The surface this binder covers is a face of citrate lyase acyl carrier protein, a small bacterial protein, built mostly from neighboring strands with a few loop residues at the rim. It is mixed ground. Greasy isoleucine, leucine and phenylalanine side chains sit among glutamines, asparagines, a histidine, a lysine and two glutamates. A binder here has to fill the greasy patches while satisfying the polar groups between them. The binder is a nanobody, a single antibody domain that makes contact mainly through three loops, CDR1 to CDR3. Nothing here has been tested in the laboratory: the structures and the effects on binding are all computed by models.

Target sequence: MEILNNAIAGTLESSDAQVQVFPQKGELNIHVESSVMNQYGRQIKLTAENTLKQLGVTEGKLIIIDKGALECTLKARIECAVFRSCGQSETNIPWEVL

Starting nanobody: QVQLVEYGGGSVQAGGYLRLSCVASGSTDSILVTGWYRQAPGKERELVASILSSGELTYADSVKGRFTISRDNAKNTVYLQMNSLKPEDTAVYYCAAFLDTYDSDPYWGQGTQVTVSS

The predicted pose of the binder on its target:
């Protein structure tokens, strides 16, 4: 998949994460802000990198604001943001991604 | 590079309102996201509201329905309208901008104090 447009998924609520994605040429550029201990920031970035690799995303900018999300929640937010960014219709969201 | 300057801070009583302005200069066409953050004494800085270059908005739960973020592209200015202010809204408010560059860190303004007295 390719990030073609700006998109957002998730919220700033407790136990959630907000993921913002932007088109950017070159390599992946990931910024993480977390309300939990700094040691989890590396895990958040690793989860993001692995999720993007699984989606076949090699370029783009991500801004991740974590409010203590579980790994599965974070993965789902990244997938949703990427899906919205690639020009897919609001009404044609693959169920296996949600 | 961008420079950000905040205006509109001050002191008000609970239930009052303020409007903050963030004026951007420099490479403003490179801005992807402008956000308002706040930091109260003894607390970590938190995102309050943001606006993407696409116009999409986000709000922290604590301010939903009370605060409104908006943008005037002609003036390179992002506003934060703060209504129904509470003492817990007392903080230094910072404007931050993420640019379309490989520098992953945002640019910050100097901050403006907002004080809400009961």
């Amino acid at each position: 998949m390719e990030i073609l447009n700006n998109a957002i998924a998730g919220t700033l609520e407790s136990s959630d994460a907000q993921v913002q994605v932007f088109p950017q040429k070159g390599e992946l550029n990931i910024h993480v802000e977390s309300s939990v201990m700094n040691q989890y920031g590396r895990q958040i970035k690793l989860t993001a990198e692995n999720t993007l690799k699984q989606l076949g995303v090699t370029e783009g900018k991500l801004i991740i604001i974590d409010k203590g999300a579980l790994e599965c929640t974070l993965k789902a937010r990244i997938e949703c943001a990427v899906f919205r960014s690639c020009g897919q219709s609001e009404t044609n969201i693959p169920w296996e991604v949600l | 590079q961008v420079q950000l300057v905040e205006y509109g801070g001050g002191s008000v009583q609970a239930g009052g309102y303020l409007r903050l302005s963030c004026v951007a200069s420099g490479s403003t066409d490179s801005i992807l996201v402008t956000g308002w953050y706040r930091q109260a004494p003894g607390k970590e800085r938190e995102l309050v509201a943001s606006i993407l270059s696409s116009g999409e908005l986000t709000y922290a739960d604590s301010v939903k329905g009370r605060f409104t973020i908006s943008r005037d592209n002609a003036k390179n200015t992002v506003y934060l309208q703060m209504n129904s202010l509470k003492p817990e809204d007392t903080a230094v408010y910072y404007c931050a901008a993420f640019l379309d560059t490989y520098d992953s860190d945002p640019y910050w303004g100097q901050g403006t104090q907002v004080t809400v007295s009961s």

Residues are numbered sequentially along each chain. In the starting model, the binder's L32 and V33 (CDR1) and L52 (CDR2) lie against the target's F22, and F98 (CDR3) sits between the target's H31 and I63. The rest of CDR3 works largely through hydrogen bonds, many made by its backbone: L99 and D103 to the target's K61, T101 to Q24 and N29, Y102 to N29, and S104 to H31. From the framework, Y37 bonds to the target's E33. This nanobody is the first template, and each design below is compared with the template of the moment.

The first design carries V33->L. With V33->L applied, binding to the target is presumably much reduced, so the template stays. V33 is a CDR1 residue resting on the target's F22. The model finds no reliable placement for the leucine, so its new contacts cannot be read. Leucine is just as greasy as valine but larger, so a likely reason is that the space beside F22 is too tight for it.

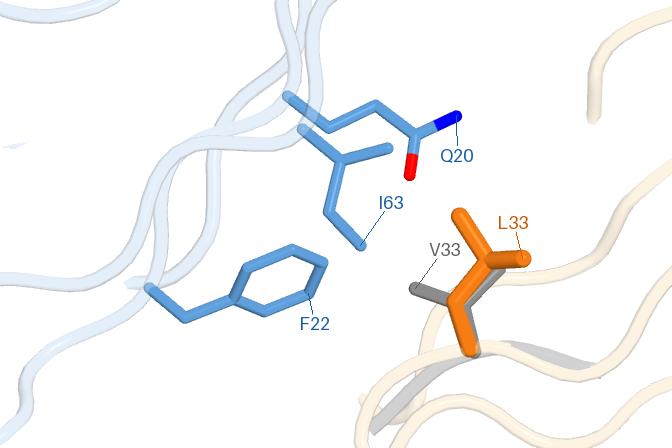
V33->L laid onto the earlier design's pose, with the old side chain in gray, the new one in orange, and the target's Q20, F22 and I63 in blue. Only one of the repeated predictions is pictured each time, with dashes for its possible hydrogen bonds; a bond that most other predictions lack is treated as absent in the text.

The next design combines S50->R, T58->Y and Y102->N. What these three substitutions produce together, where the target is concerned, is much weaker predicted binding, and the template is kept. In the template, S50 (CDR2) only grazes the target's Q20, T58 (CDR2) lies against I8 and Q18, and the side chain of Y102 (CDR3) bonds to the backbone of K25. None of the replacements is placed reliably. Arginine and tyrosine are much bulkier than what they replace, which may be part of the trouble, but the three effects cannot be separated.

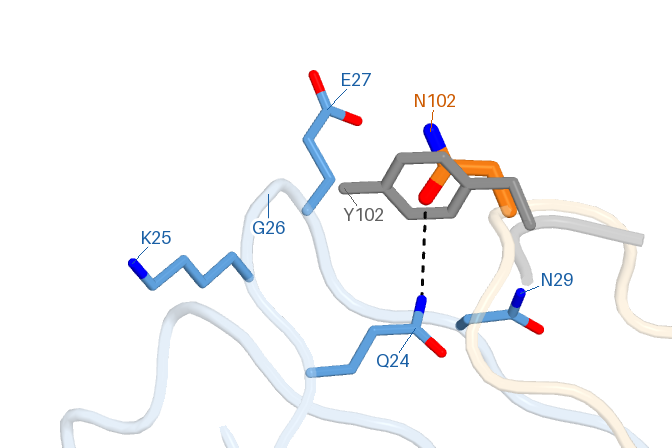
Y102->N, shown with the target's Q24, K25, G26, E27 and N29.

Now take L32->E, in CDR1. Note: L32->E is expected to weaken the complex with the target greatly, and the template does not change. L32 covers the target's F22 and the greasy part of K61. The glutamate has no dependable position in the model. Its negative charge might have been drawn to K61, but the prediction suggests that this does not pay for putting a charged group beside F22.

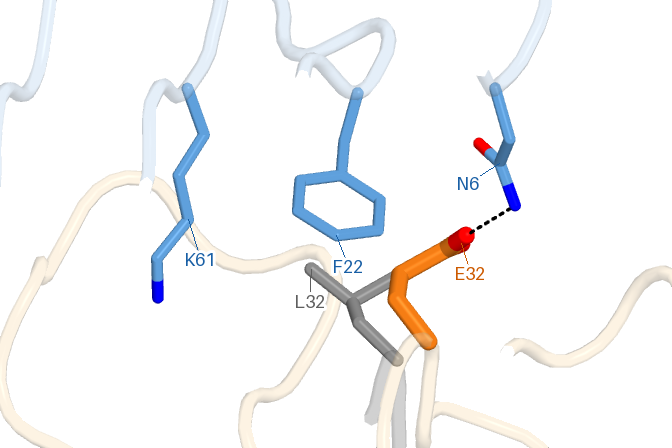
L32->E, shown with the target's N6, F22 and K61.

Three CDR3 substitutions come together here: F98->D, T101->I and S104->V. So, this variant versus the template: the variant is predicted to bind far more weakly, and it is set aside. F98 lies against the target's H31 and I63, and an aspartate there would bring charge to a greasy contact, a plausible source of harm. T101 and S104 bond to the target through their backbones, so new side chains do not remove those bonds directly. All three new residues are poorly defined in the model, and the blame cannot be divided among them.

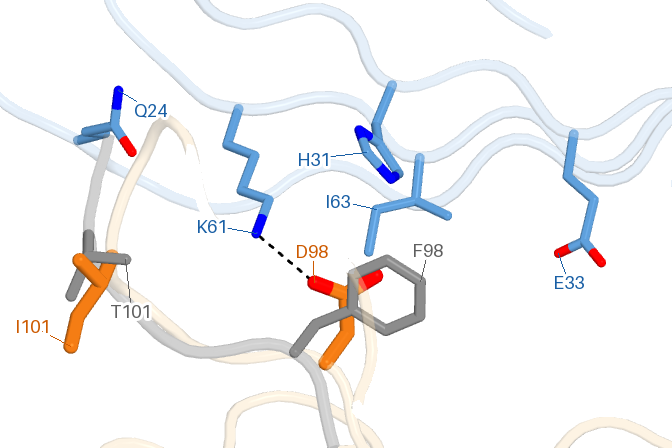
F98->D and T101->I, shown with the target's Q24, H31, E33, K61 and I63.

This design pairs S54->I in CDR2 with P106->T in CDR3. With both applied, binding to the target is presumably much reduced, and the template carries on. The template's contacts do not explain so large an effect: S54 has only a slight touch on the target's N6, and P106 an equally slight one on H31. The model gives no trustworthy pose for either new residue, so the cause stays open.

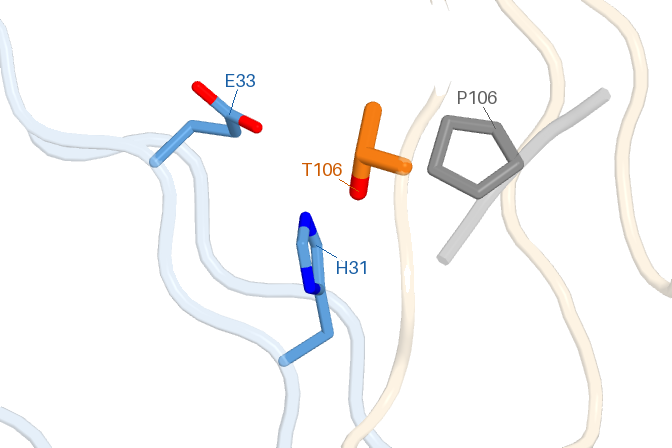
P106->T, shown with the target's H31 and E33.

Back to CDR1, with V33->A. What V33->A produces, where the target is concerned, is weaker predicted binding, though the loss is smaller than with V33->L. The template stays. Alanine keeps the greasy character but is smaller than valine, so it probably covers less of the target's F22. Its position is uncertain in the model, so this rests on size alone. Taken together, the two designs suggest that valine is close to the right size here.

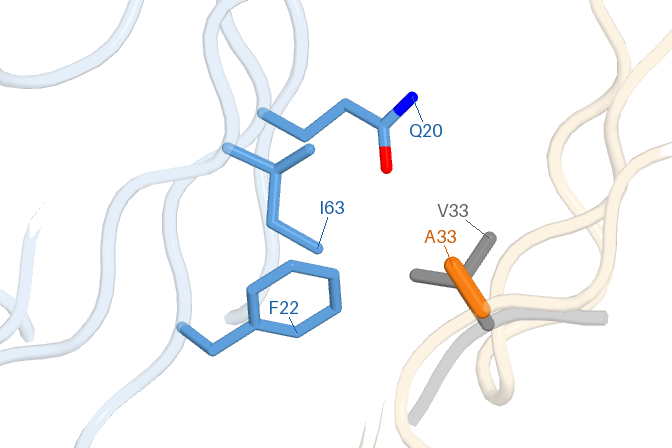
V33->A, shown with the target's Q20, F22 and I63.

The next design joins L52->K and E56->L in CDR2 with T101->D in CDR3. Note: this trio is expected to weaken the complex with the target greatly, and the template is retained. L52 rests on the target's I8 and F22, E56 lies against I8, and T101 bonds to Q24 and N29 through its backbone. No new side chain is placed with confidence. Putting a charged lysine where leucine met two greasy residues is a reasonable suspect, but no more than that, since three changes arrive at once.

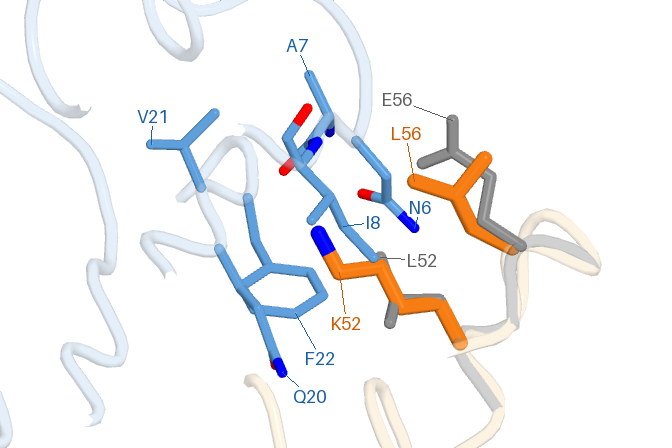
L52->K and E56->L laid onto the earlier design's pose, shown with the target's N6, A7, I8, Q20, V21 and F22.

Here a single CDR3 residue changes: S104->T. So, the S104->T variant versus the template: the variant is predicted to bind tighter, and it becomes the new template. S104 offers the target's H31 a backbone hydrogen bond. In the new model, T104 bonds to the target's N29 and lies against H31, while the neighboring D105 also bonds to H31. Threonine keeps serine's hydroxyl and adds a methyl group, so it can plausibly serve both the polar and the greasy side of this spot.

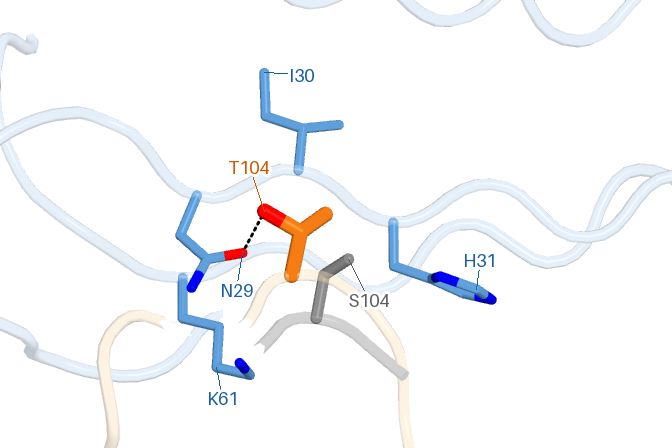
S104->T, shown with the target's N29, I30, H31 and K61.

In CDR2, consider E56->M. With E56->M applied, binding to the target is presumably maintained at about the same level, and the template is left as it was. E56 has only a light touch on the target's I8, whereas M56 lies against both N6 and I8. Elsewhere, the binder's Y37 gains a hydrogen bond to the target's E33, but two salt bridges disappear, from R45 to E33 and from E46 to K67. Gains and losses may roughly cancel.

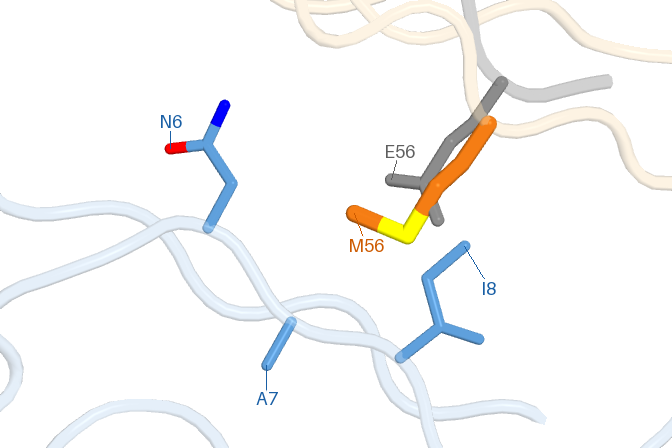
E56->M, shown with the target's N6, A7 and I8.

Two neighbors in CDR3 change together: Y102->F and D103->E. What the pair produces, where the target is concerned, is tighter predicted binding, and this variant is the new template. Y102 had rested on the target's Q24 and K25 and bonded to the backbone of K25. F102 loses all of that and keeps only its backbone bond to N29. E103 keeps the backbone bonds to N29 and K61 that D103 made. The listed contacts therefore do not explain the gain, and neither substitution can claim it alone.

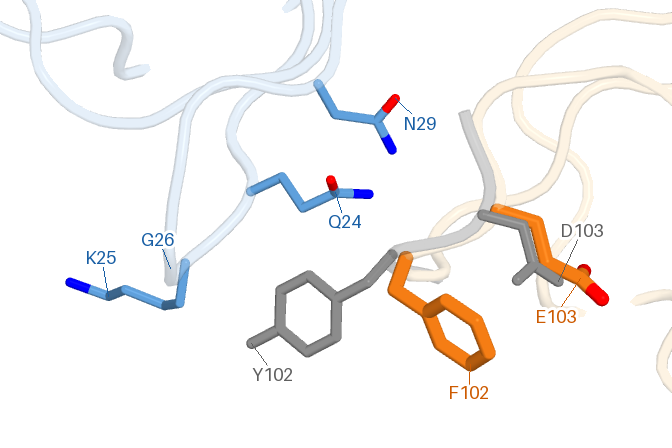
Y102->F and D103->E, shown with the target's Q24, K25, G26 and N29.

F98 now changes on its own, as F98->Y. Note: F98->Y is expected to weaken the complex with the target greatly, so the template holds. F98 fills the space by the target's H31 and I63. Tyrosine is the same ring with a hydroxyl added, yet the model cannot place it firmly. The likely reading is that this site has no good room, or no good partner, for the extra polar group.

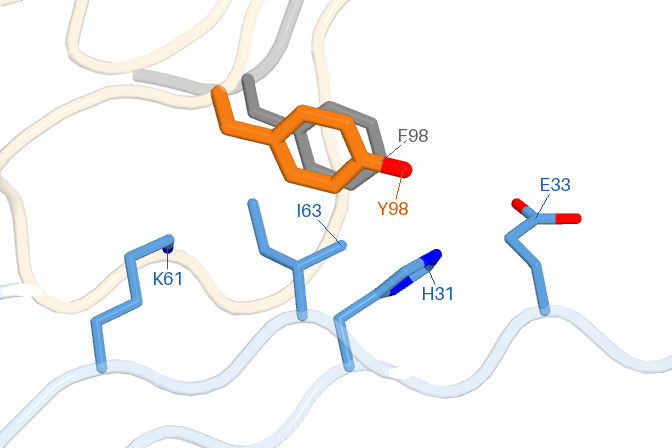
F98->Y, shown with the target's H31, E33, K61 and I63.

The same position is tried with a larger aromatic, F98->W. So, the F98->W variant versus the template: the variant is predicted to bind far more weakly, and it is not carried forward. This time the contacts can be read. W98 still lies against the target's H31 and I63 and even adds K61. More contact does not mean better binding here. Tryptophan's greater bulk may fit at a cost that the contacts do not show.

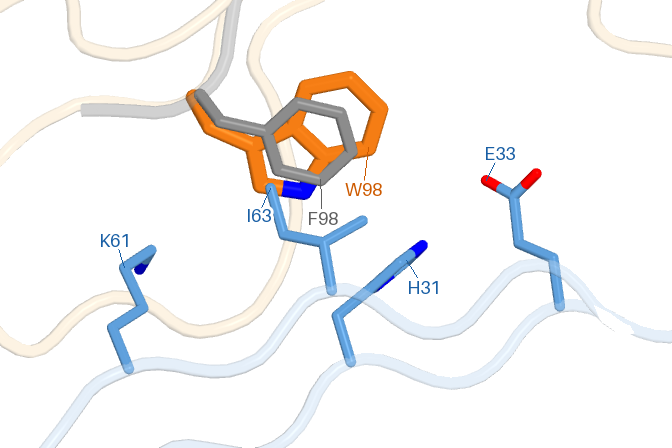
F98->W, shown with the target's H31, E33, K61 and I63.

In CDR2 comes L52->I. With L52->I applied, binding to the target is presumably enhanced, and the variant becomes the template. L52 rests on the target's F22 alone in this template, while I52 reaches I8, Q20 and F22. Nearby, the binder's T58 gains contact with the target's L12 and a hydrogen bond to Q18. Isoleucine has the same number of atoms as leucine but branches closer to the backbone, a shape that seems to suit this patch.

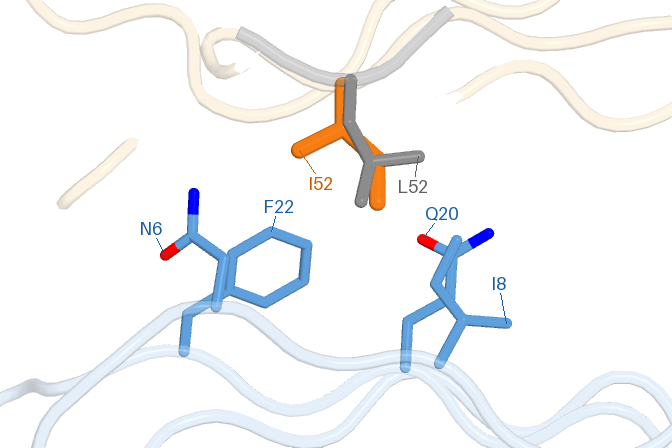
L52->I, shown with the target's N6, I8, Q20 and F22.

This design brings together T58->I in CDR2 with F98->L and D100->N in CDR3. What the three produce, where the target is concerned, is much weaker predicted binding, and the template remains. T58 bonds to the target's Q18, F98 covers H31 and I63, and D100 bonds to Q24. Isoleucine cannot make a side-chain hydrogen bond, and leucine lacks the aromatic ring, so either may contribute. The new residues have no secure placement, and the shares stay unknown.

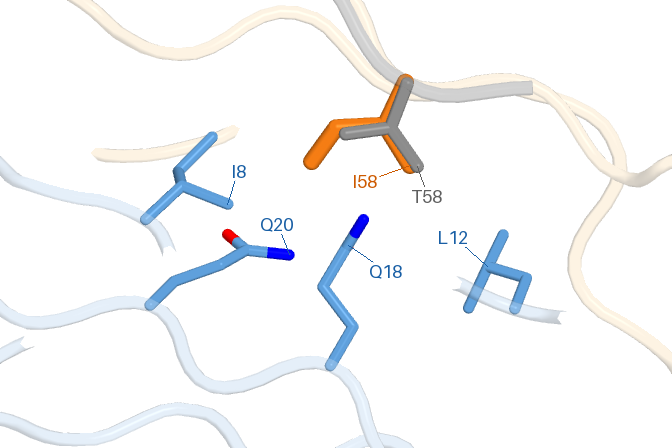
T58->I, shown with the target's I8, L12, Q18 and Q20.

V33->T and T58->V are applied together next. Note: the pair is expected to weaken the complex with the target greatly, so the template stands. T33 loses V33's contact with the target's F22 and only grazes Q20 and I63. V58 still lies against L12 and Q18 but no longer bonds to Q18. A polar group has entered a greasy site and a hydrogen bond has left a polar one. Both could hurt, and the design does not say which matters more.

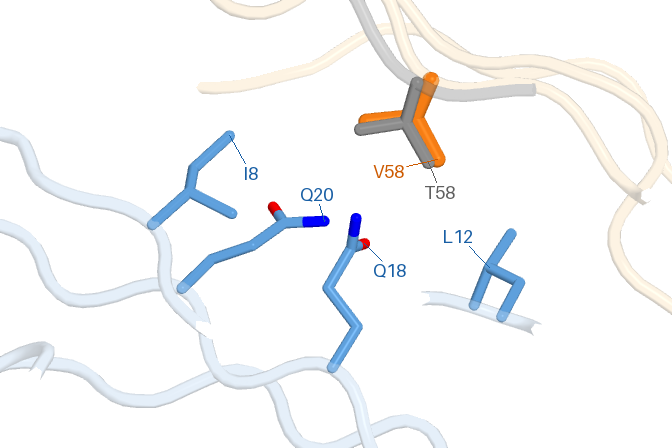
T58->V, shown with the target's I8, L12, Q18 and Q20.

The next variant puts large aromatics at two sites: I52->Y in CDR2 and T104->W in CDR3. So, this variant versus the template: the variant is predicted to bind far more weakly, and the template is kept. I52 touches the target's I8, Q20 and F22, and T104 bonds to N29 and H31 while resting on H31. Neither new ring is placed reliably. Both are much bulkier than the residues they replace, so crowding is a fair inference, at one site or both.

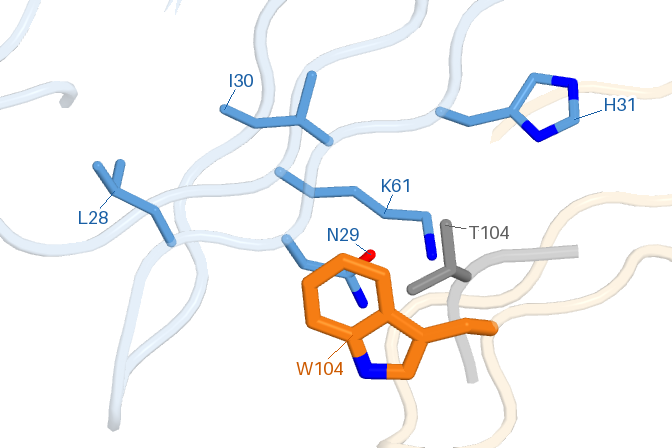
T104->W laid onto the earlier design's pose, shown with the target's L28, N29, I30, H31 and K61.

This design combines S50->M and Y59->A in CDR2 with F102->E in CDR3. With the three applied, binding to the target is presumably enhanced, and the variant becomes the template. M50 makes light contact with the target's Q20, I63 and I65, where S50 only grazed Q20. A59 grazes L12 much as Y59 did, and E102 keeps the backbone bond to N29. I52 loses its contact with I8. The longer, greasy M50 near two isoleucines may help, but the credit cannot be assigned.

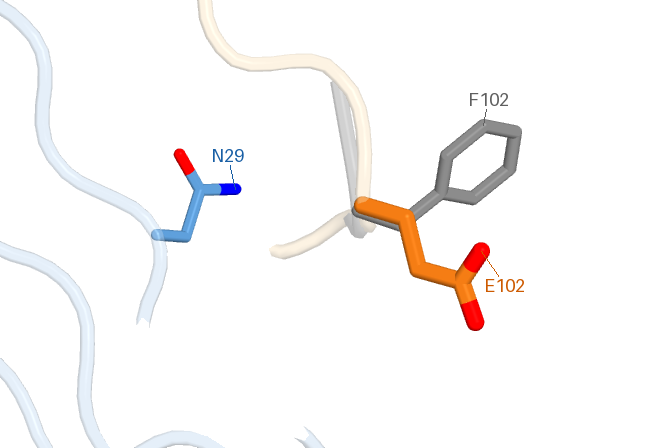
F102->E, shown with the target's N29.

That variant is the overall best. It differs from the starting nanobody by S50->M, L52->I, Y59->A, Y102->E, D103->E and S104->T, and it is predicted to bind much more tightly than the start.

Best design: QVQLVEYGGGSVQAGGYLRLSCVASGSTDSILVTGWYRQAPGKERELVAMIISSGELTAADSVKGRFTISRDNAKNTVYLQMNSLKPEDTAVYYCAAFLDTEETDPYWGQGTQVTVSS

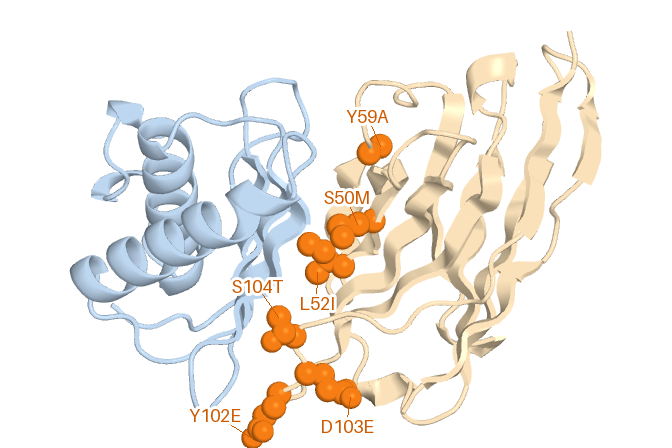
The whole final complex, with the target in pale blue, the binder in pale orange, and the side chains that differ from the start as orange spheres.

What does this target want from a binder? The predictions favor a compact, greasy core facing the target's F22, I63 and their neighbors. Position 32 favors leucine over a charged glutamate. Position 33 favors valine: leucine and alanine each do worse alone, and threonine does worse in company. Position 52 favors isoleucine over leucine, while lysine and tyrosine appear only in weaker combinations. Position 98 favors phenylalanine most clearly, since tyrosine and tryptophan each cost a great deal on their own.

Around that core, the predictions favor small side chains that can hydrogen bond. Threonine at 104 improves on serine by serving the target's N29 and H31. Threonine at 58, bonded to Q18, is probably worth keeping, though its replacements were only tried alongside other changes. The same caution covers D100, which bonds to Q24, and T101, whose bonds to Q24 and N29 come from its backbone. At 102 and 103 the backbone bonds persist through several side chains, so these positions look more tolerant, and glutamate is acceptable at both in the best design.

The things to avoid are charge against the greasy patch, extra bulk in snug sites, and the assumption that an added contact must help. One question is left open: the binder's D61 sits close to the target's E13, two like charges, and no design here changes it.